A tyrosine near the end of the target chain, the second of an adjacent pair, sits where a helix gives way to the tail. The target is a Myb-like domain-containing protein from Rhizophagus irregularis, and the binder is a nanobody. All structures here, and all gains or losses in binding, are computed rather than measured.

Target sequence: MENHQENTWPLYEEMLLFELVNEHGKKDWTLIASELAAKSFKKSSERTATNCKIKYDELFSNYYNPFIQQ

Starting nanobody: EVQLQASGGGLVQAGGSLRLSCAASGRTSFIVFMAWFRQAPGKEREFVTAIIWVDGIPSYTDSVKGRFTISRDNAKNTVYLEMNSLKPEDTAVYYCATLFFLGRGPFSRPSAYGYWGQGTQVTVSS

Predicted starting complex, target first:
């Protein structure tokens, strides 16, 4: 069974992720992941470029999906 | 906390143009969307346009597409609303608002927005 707690990010990490994306743009996910891991005191293997991008896209889609075009 | 200062409203003839500005200050690093809403007398506040803060991708309500353009000046933490081919039905108080990270909801809903500027009046005469 997958570790459910590792798929659920603490709110402060979600905030850090969005702050770092605002700072660096949606370009250098390796840099974003490195800074996120350092600021959240996580191992780099837990916060990779890939899972930071996936988490960002997931949060954005789930929380802010546009509705006015329906 | 974020402070928003909207400006640029005024009186203009139908077919004319105006440019609104909304300057953000404070904790701008958590903004997800910046948006313009408008409220005509006796009506509910309605969505006009929004811009994704990080990449500048805009969305517009149907009645303003092709006439209004939203943009962001990254250096100034300021968004602009260029309004062209104005019509009397565009008359309203225009409000800028921010959808902050913790404000969760569709970006076209006023309830998703946590911080609002004071409005600026736009009046379009025939």
């Amino acid at each position: 069974m997958e570790n459910h707690q590792e798929n659920t990010w603490p709110l402060y990490e979600e905030m850090l992720l969005f702050e770092l994306v605002n700072e660096h743009g949606k370009k250098d996910w390796t840099l974003i992941a490195s800074e996120l891991a350092a600021k959240s005191f996580k191992k780099s293997s837990e916060r990779t470029a890939t899972n930071c991008k996936i988490k960002y896209d997931e949060l954005f889609s789930n929380y802010y999906n546009p509705f006015i075009q329906q | 906390e974020v402070q928003l200062q909207a400006s640029g409203g005024g009186l203009v003839q139908a077919g004319g143009s105006l440019r609104l500005s909304c300057a953000a200050s404070g904790r701008t690093s958590f903004i997800v969307f910046m948006a313009w809403f408008r409220q005509a007398p006796g009506k509910e506040r309605e969505f006009v346009t929004a811009i994704i803060w990080v990449d500048g991708i805009p969305s517009y309500t149907d009645s303003v597409k092709g006439r209004f353009t939203i943009s962001r000046d990254n250096a100034k933490n300021t968004v602009y609303l260029e309004m062209n081919s104005l019509k009397p039905e565009d008359t309203a108080v225009y409000y800028c608002a921010t959808l902050f990270f913790l404000g969760r909801g569709p970006f076209s809903r006023p309830s998703a927005y946590g911080y609002w500027g004071q409005g600026t009046q736009v009046t379009v005469s025939s």

Numbering runs sequentially along each chain and follows no antibody scheme. The tyrosine is the target's Tyr64, which lies against the binder's Val32 and Phe33 in CDR1 and Leu99 in CDR3. Around it, the target offers a largely hydrophobic helical surface that includes Leu11, Met15, Phe18, Phe60 and Tyr63, along with the polar Glu19, Asn22 and Lys26. Every mutation is in the binder, and each variant is built on the current lead, initially the starting nanobody.

## Variant 1: G105K+F107R

Once G105K+F107R is in the sequence, predicted affinity is lower. In the lead's CDR3, Gly105 makes a backbone hydrogen bond with the target's Tyr63, and Phe107 rests on the target's Pro66. The variant has no reliable pose, so its contacts are unknown. Long, positively charged side chains may suit this uncharged patch poorly, but the two mutations cannot be judged separately.

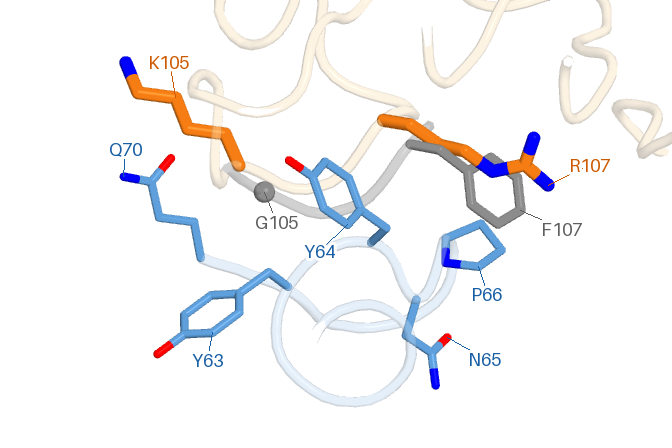
G105K+F107R near the target's Tyr63, Tyr64 and Pro66, with old side chains in gray, new ones in orange and target residues in blue. In every panel, a dashed line is a polar contact in that particular model; the discussion ignores those that don't recur across predictions.

## Variant 2: W53N

The complex with the binder bearing W53N is likely far looser than with the current lead. Trp53, in CDR2, only grazes the target's Asn22, and the variant cannot be placed with confidence. So slight a contact does not explain the loss. The large indole ring may support the binder's own loops in a way that a small, polar asparagine cannot.

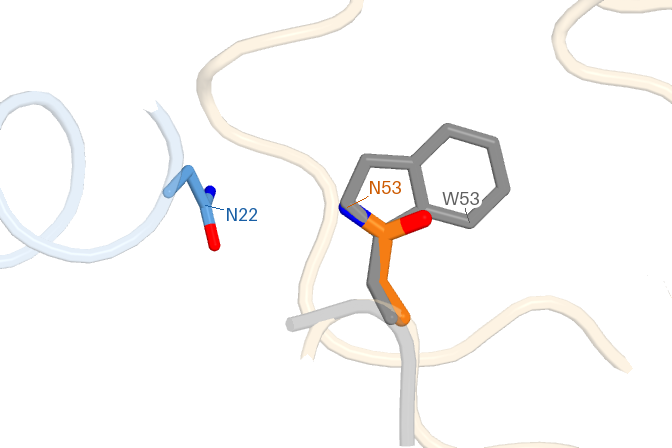
W53N beside the target's Asn22.

## Variant 3: R104V+F107M

With R104V+F107M, the binder is expected to bind the target less readily. In the lead, Arg104 lies against the target's Tyr63 and Phe107 against Pro66; the variant yields no dependable pose. Valine lacks arginine's reach and methionine lacks a flat ring, so either change could loosen CDR3.

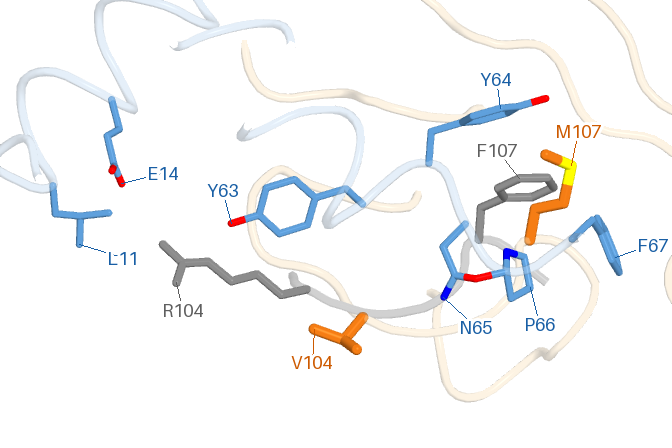
R104V+F107M near the target's Tyr63, Tyr64 and Pro66.

## Variant 4: V54I+L99G

Predicted binding after V54I+L99G is much worse than that of the current lead. Val54, in CDR2, packs against the target's Val21 and Lys26, while Leu99 packs against Tyr64. No trustworthy pose emerges for the variant. Glycine removes a hydrophobic side chain and loosens the backbone, which seems the more disruptive change, though the larger isoleucine could also contribute.

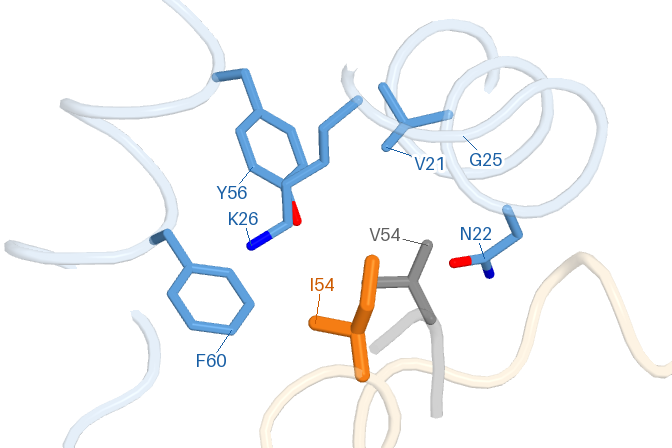
V54I among the target's Val21, Asn22 and Lys26.

## Variant 5: S108T

The S108T variant is predicted to bind the target better. Ser108, in CDR3, has no lasting contact with the target, whereas Thr108 packs against its Pro66. Next door, the binder's Phe107 gains a backbone hydrogen bond with the target's Tyr64. Threonine keeps the hydroxyl and adds a methyl group, which plausibly suits the proline ring and steadies the loop. This variant becomes the current lead.

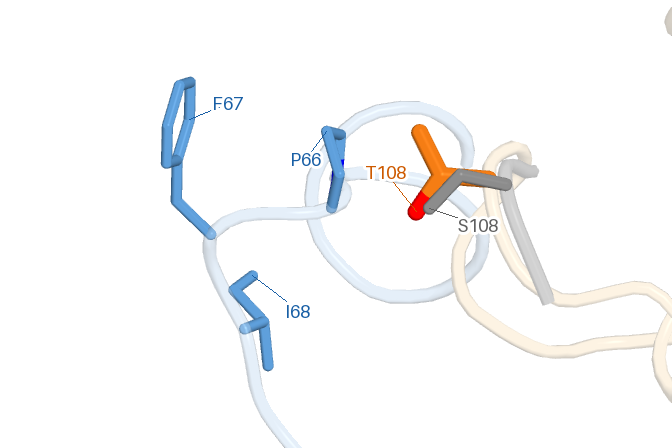
S108T near the target's Pro66, Phe67 and Ile68.

## Variant 6: F107W

In the model, the binder bearing F107W sticks to the target far less well than the current lead. Trp107 still touches the target's Pro66 but lacks the backbone hydrogen bond that Phe107 makes with Tyr64. The binder's Gly105 also loses its bond to Tyr63, and Pro106 comes off Pro66. The larger ring appears to displace this stretch of CDR3, so being aromatic is not enough here.

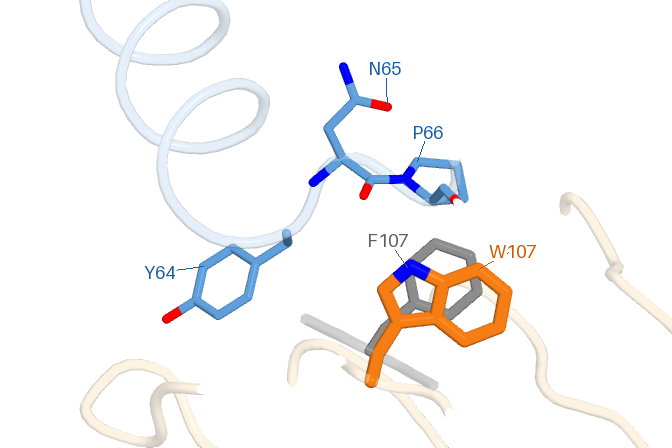
F107W beside the target's Tyr64, Asn65 and Pro66.

## Variant 7: I52F

Once I52F is introduced, affinity is expected to fall. Ile52, in CDR2, packs against the target's Phe60, and Phe52 keeps that contact while also reaching Tyr56. However, the binder's Val32 loses Phe60 and its Phe33 loses Tyr64. The added bulk probably wedges CDR1 away from the aromatic patch, costing more than the new contact returns.

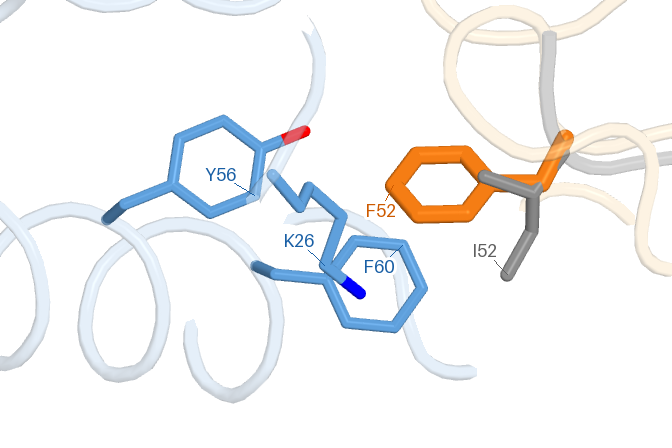
I52F near the target's Lys26, Tyr56 and Phe60.

## Variant 8: F30L

The complex carrying F30L is likely tighter than that of the current lead. Phe30, in CDR1, touches Met15 and Glu19 of the target in the starting design, but only Glu19 in the current lead. Leu30 packs against both. A smaller, branched hydrophobic side chain may settle onto this helix more easily than a rigid ring. The lead now carries F30L+S108T.

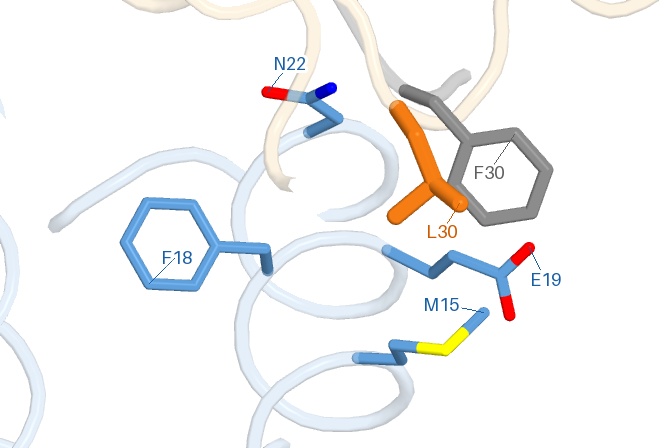
F30L against the target's Met15, Phe18, Glu19 and Asn22.

## Variant 9: F107M

With F107M alone added to the lead, the modelled binder takes to the target much less readily. Met107 leaves the target's Pro66 to pack against Tyr64, and its backbone hydrogen bond moves from Tyr64 to Tyr63. The binder's Val32 and Phe33 pick up Tyr63, while Val32 and Leu99 lose Tyr64, as does the backbone hydrogen bond from Phe101.

The interface seems to slip from one tyrosine toward the other, and a new salt bridge between the binder's Arg27 and the target's Glu19 does not make up for it. This mutation may also account for the loss in variant 3, leaving the effect of R104V unknown.

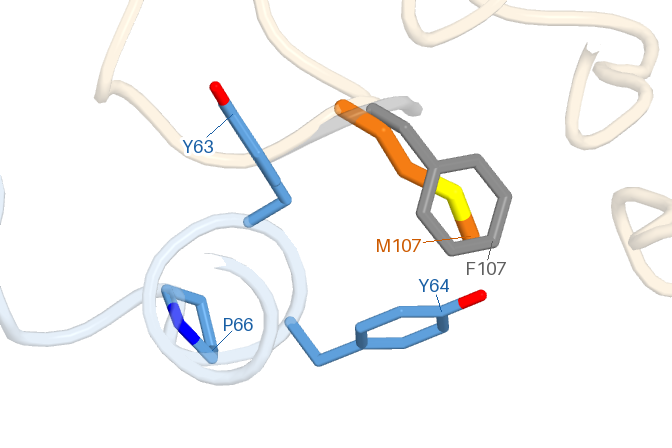
F107M near the target's Tyr63, Tyr64 and Pro66.

## Variant 10: G103R

Computed binding after G103R is worse than that of the current lead. Gly103, in CDR3, just brushes the target's Tyr64. Arg103 makes a backbone hydrogen bond to that residue, and the binder's Arg27 gains a salt bridge with Glu19. These gains do not explain the outcome; a long side chain may carry a cost in the shape of the loop.

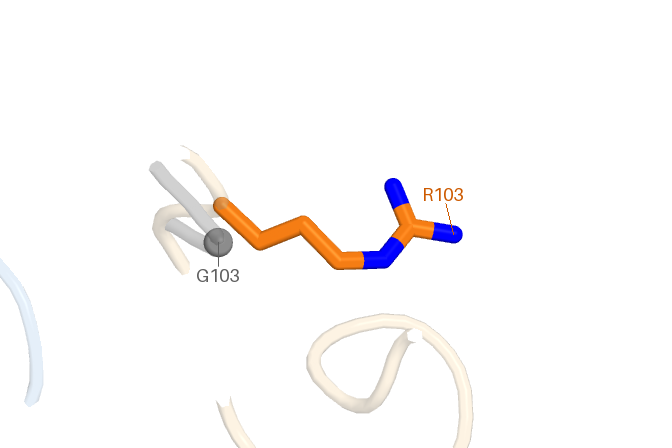
G103R, with no target residue close enough to be drawn.

## Variant 11: S29Y

The S29Y variant is expected to bind the target less well. Ser29, in CDR1, hydrogen-bonds to the target's Glu19, packs against it, and makes a backbone hydrogen bond to Asn22. Tyr29 keeps the packing and the backbone bond but loses the bond to Glu19, and the binder's Arg104 loses a hydrogen bond it has in the lead with Tyr63. Tyrosine presumably holds its hydroxyl too far out to stand in for serine's.

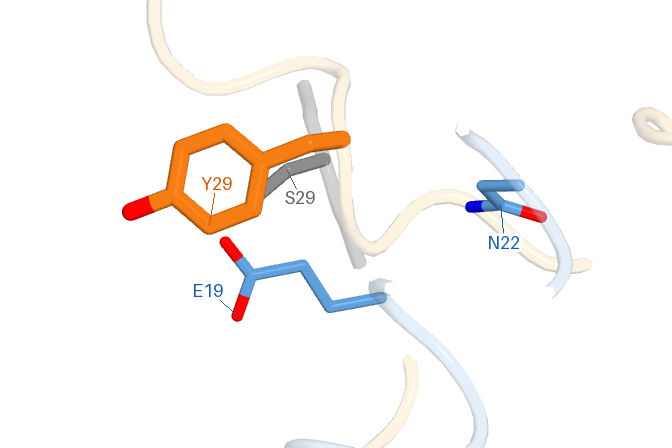
S29Y beside the target's Glu19 and Asn22.

## Variant 12: G103A

The binder bearing G103A is predicted to stick about as well as the current lead, which stays in place. Like glycine, Ala103 hardly touches the target's Tyr64. The binder's Arg104 loses its hydrogen bond to Tyr63, and Phe107 and Thr108 lose their packing on Pro66, without an evident penalty. A methyl group seems tolerable here, and a lost contact evidently need not mean weaker predicted binding.

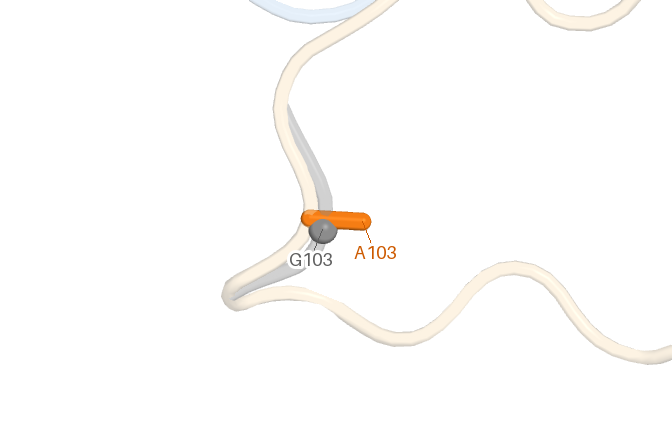
G103A, with no target residue near enough to appear.

## Variant 13: F107I

Once F107I is in place, computed affinity drops. Ile107 packs against the target's Ile68, giving up both Pro66 and the backbone hydrogen bond with Tyr64. The binder's Pro106 and Thr108 also leave Pro66, and Arg104 loses its hydrogen bond to Tyr63. Taken with tryptophan and methionine, this suggests that the position needs phenylalanine's size and flat shape as well as its hydrophobicity.

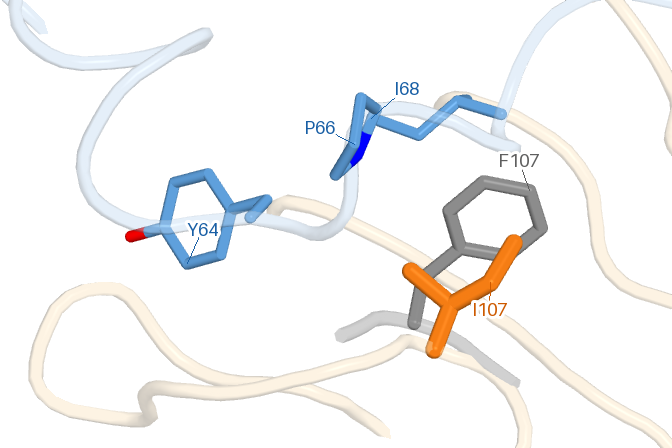
F107I near the target's Tyr64, Pro66 and Ile68.

## Variant 14: G103Y

The complex formed with G103Y is likely looser than with the current lead. Where glycine only skims the target's Tyr64, Tyr103 makes a backbone hydrogen bond to it, while the binder's Thr108 loses Pro66. That contact also disappears with alanine, so it is a poor explanation. Arginine and tyrosine both fare worse and alanine is neutral, which points to size as the problem.

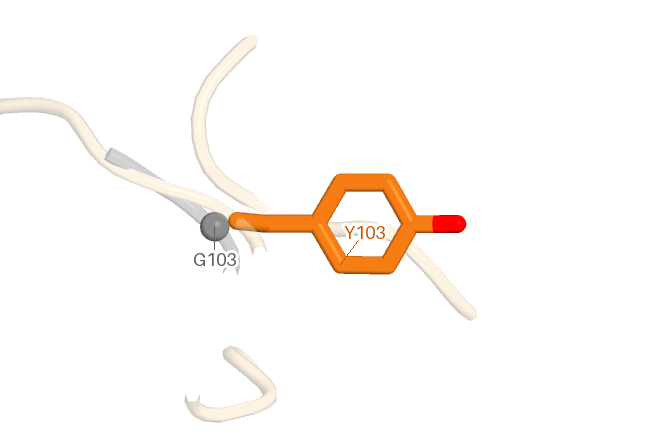
G103Y, with no target residue within drawing distance.

## Variant 15: I52V+L102M

With I52V+L102M, the binder is predicted to engage the target more readily. Val52 keeps isoleucine's contact with the target's Phe60, and Met102, in CDR3, keeps leucine's contact with Leu11. The binder's Phe101 gains packing against Tyr63, while Arg104 loses its hydrogen bond to that residue.

A smaller residue at 52 would fit the crowding suggested by I52F, and flexible methionine may let Phe101 settle more fully, but neither mutation is tested alone. Both join F30L+S108T in the current lead.

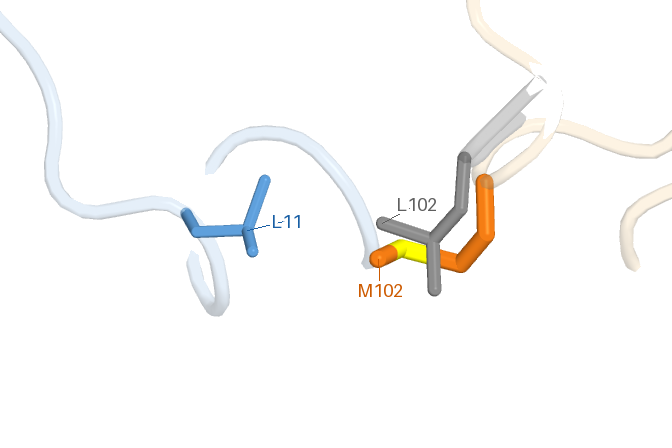
L102M beside the target's Leu11.

## Variant 16: G105I

Modelled binding after G105I falls below that of the current lead. Gly105's backbone hydrogen bond with the target's Tyr63 is lost, and Ile105 makes only glancing contact there. The binder's Val32 and Leu99 trade Tyr64 for Tyr63, Phe33 gains Tyr63, and Phe101 loses it. A branched side chain probably hinders the backbone shape that glycine allows, producing a slip like that seen with F107M.

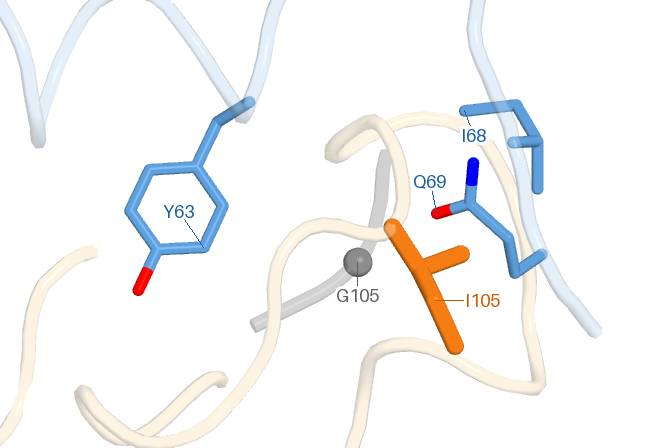
G105I near the target's Tyr63, Ile68 and Gln69.

## Variant 17: V32M+D55Y

The V32M+D55Y variant is predicted to bind the target far worse. In the lead, Val32 nestles among the target's Phe18, Phe60 and Tyr64, and Asp55, in CDR2, packs against Lys26 and forms a salt bridge with it. The variant's pose is too uncertain to read. Methionine may overfill the aromatic cluster, and tyrosine removes the negative charge that pairs with the lysine; either could be responsible.

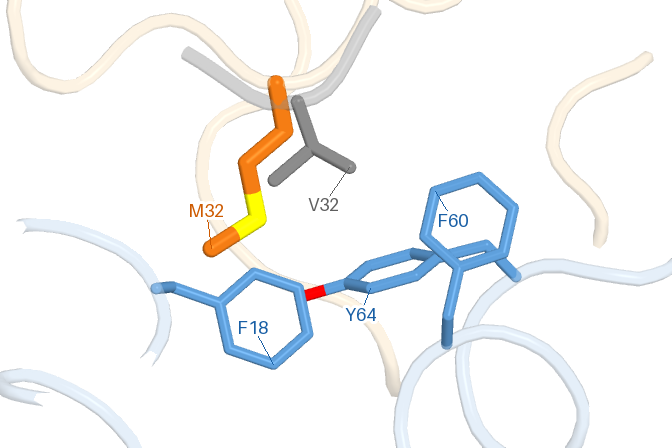
V32M near the target's Phe18, Phe60 and Tyr64, with the variant laid onto the earlier design's pose.

## Variant 18: L99P

The binder bearing L99P is expected to hold the target much more weakly than the current lead. Leu99 packs against the target's Tyr64, which Pro99 scarcely reaches. The binder's Phe33 loses Phe60, and Phe101 loses both its packing on Tyr63 and its backbone hydrogen bond to Tyr64. New contacts from Met102 to Tyr63 and from Phe107 to Tyr64 do not compensate. Proline, like glycine in variant 4, removes leucine's reach and alters the backbone at the base of CDR3, which may unsettle the whole loop.

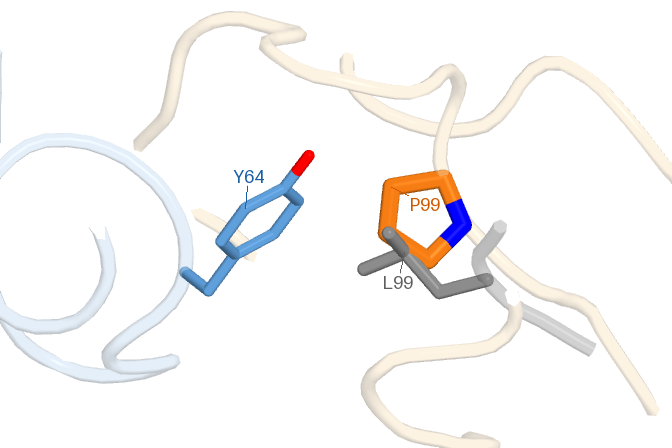
L99P beside the target's Tyr64.

## What the target wants

The best design overall is variant 15, carrying F30L+I52V+L102M+S108T. Its modelled interface is confident, and it is predicted to bind far better than the starting nanobody.

Final sequence: EVQLQASGGGLVQAGGSLRLSCAASGRTSLIVFMAWFRQAPGKEREFVTAIVWVDGIPSYTDSVKGRFTISRDNAKNTVYLEMNSLKPEDTAVYYCATLFFMGRGPFTRPSAYGYWGQGTQVTVSS

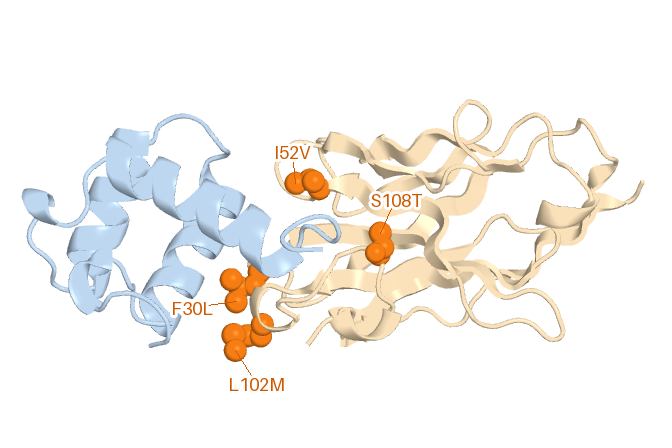
The final complex, with the target in pale blue, the binder in pale orange and the side chains that differ from the start as orange spheres.

The predictions favor closely fitted hydrophobic side chains around the target's Phe18, Phe60 and Tyr64. The binder's Val32, Phe33 and Leu99 surround Tyr64, and a compact aliphatic residue at 52 meets Phe60. Phe101 spans the target's Leu11, Glu14, Met15, Phe18 and Tyr63, although neither it nor Phe33 is varied here. Leucine is preferred to phenylalanine at 30, against Met15, Phe18 and Glu19, and methionine at 102 covers Leu11 in the best design.

Toward the target's tail, the predictions favor a CDR3 that keeps its backbone hydrogen bonds, from Phe101 and Phe107 to Tyr64 and from Gly105 to Tyr63. That argues for glycine at 105, glycine or alanine at 103, phenylalanine at 107, and threonine at 108 against Pro66. On the polar side, they favor the short hydroxyl of Ser29 for the target's Glu19, and the best design retains backbone bonds from Ser29 and Ile31 to Asn22. It also retains Asp55 opposite Lys26, though that charge is never tested alone.

The predictions disfavor bulky residues at 29, 52, 103 and 105, proline or probably glycine at 99, and every replacement tried for Phe107. They also favor leaving Trp53 in place despite its slight contact with the target. New contacts are a poor bargain in these models when they pull the binder away from Tyr64.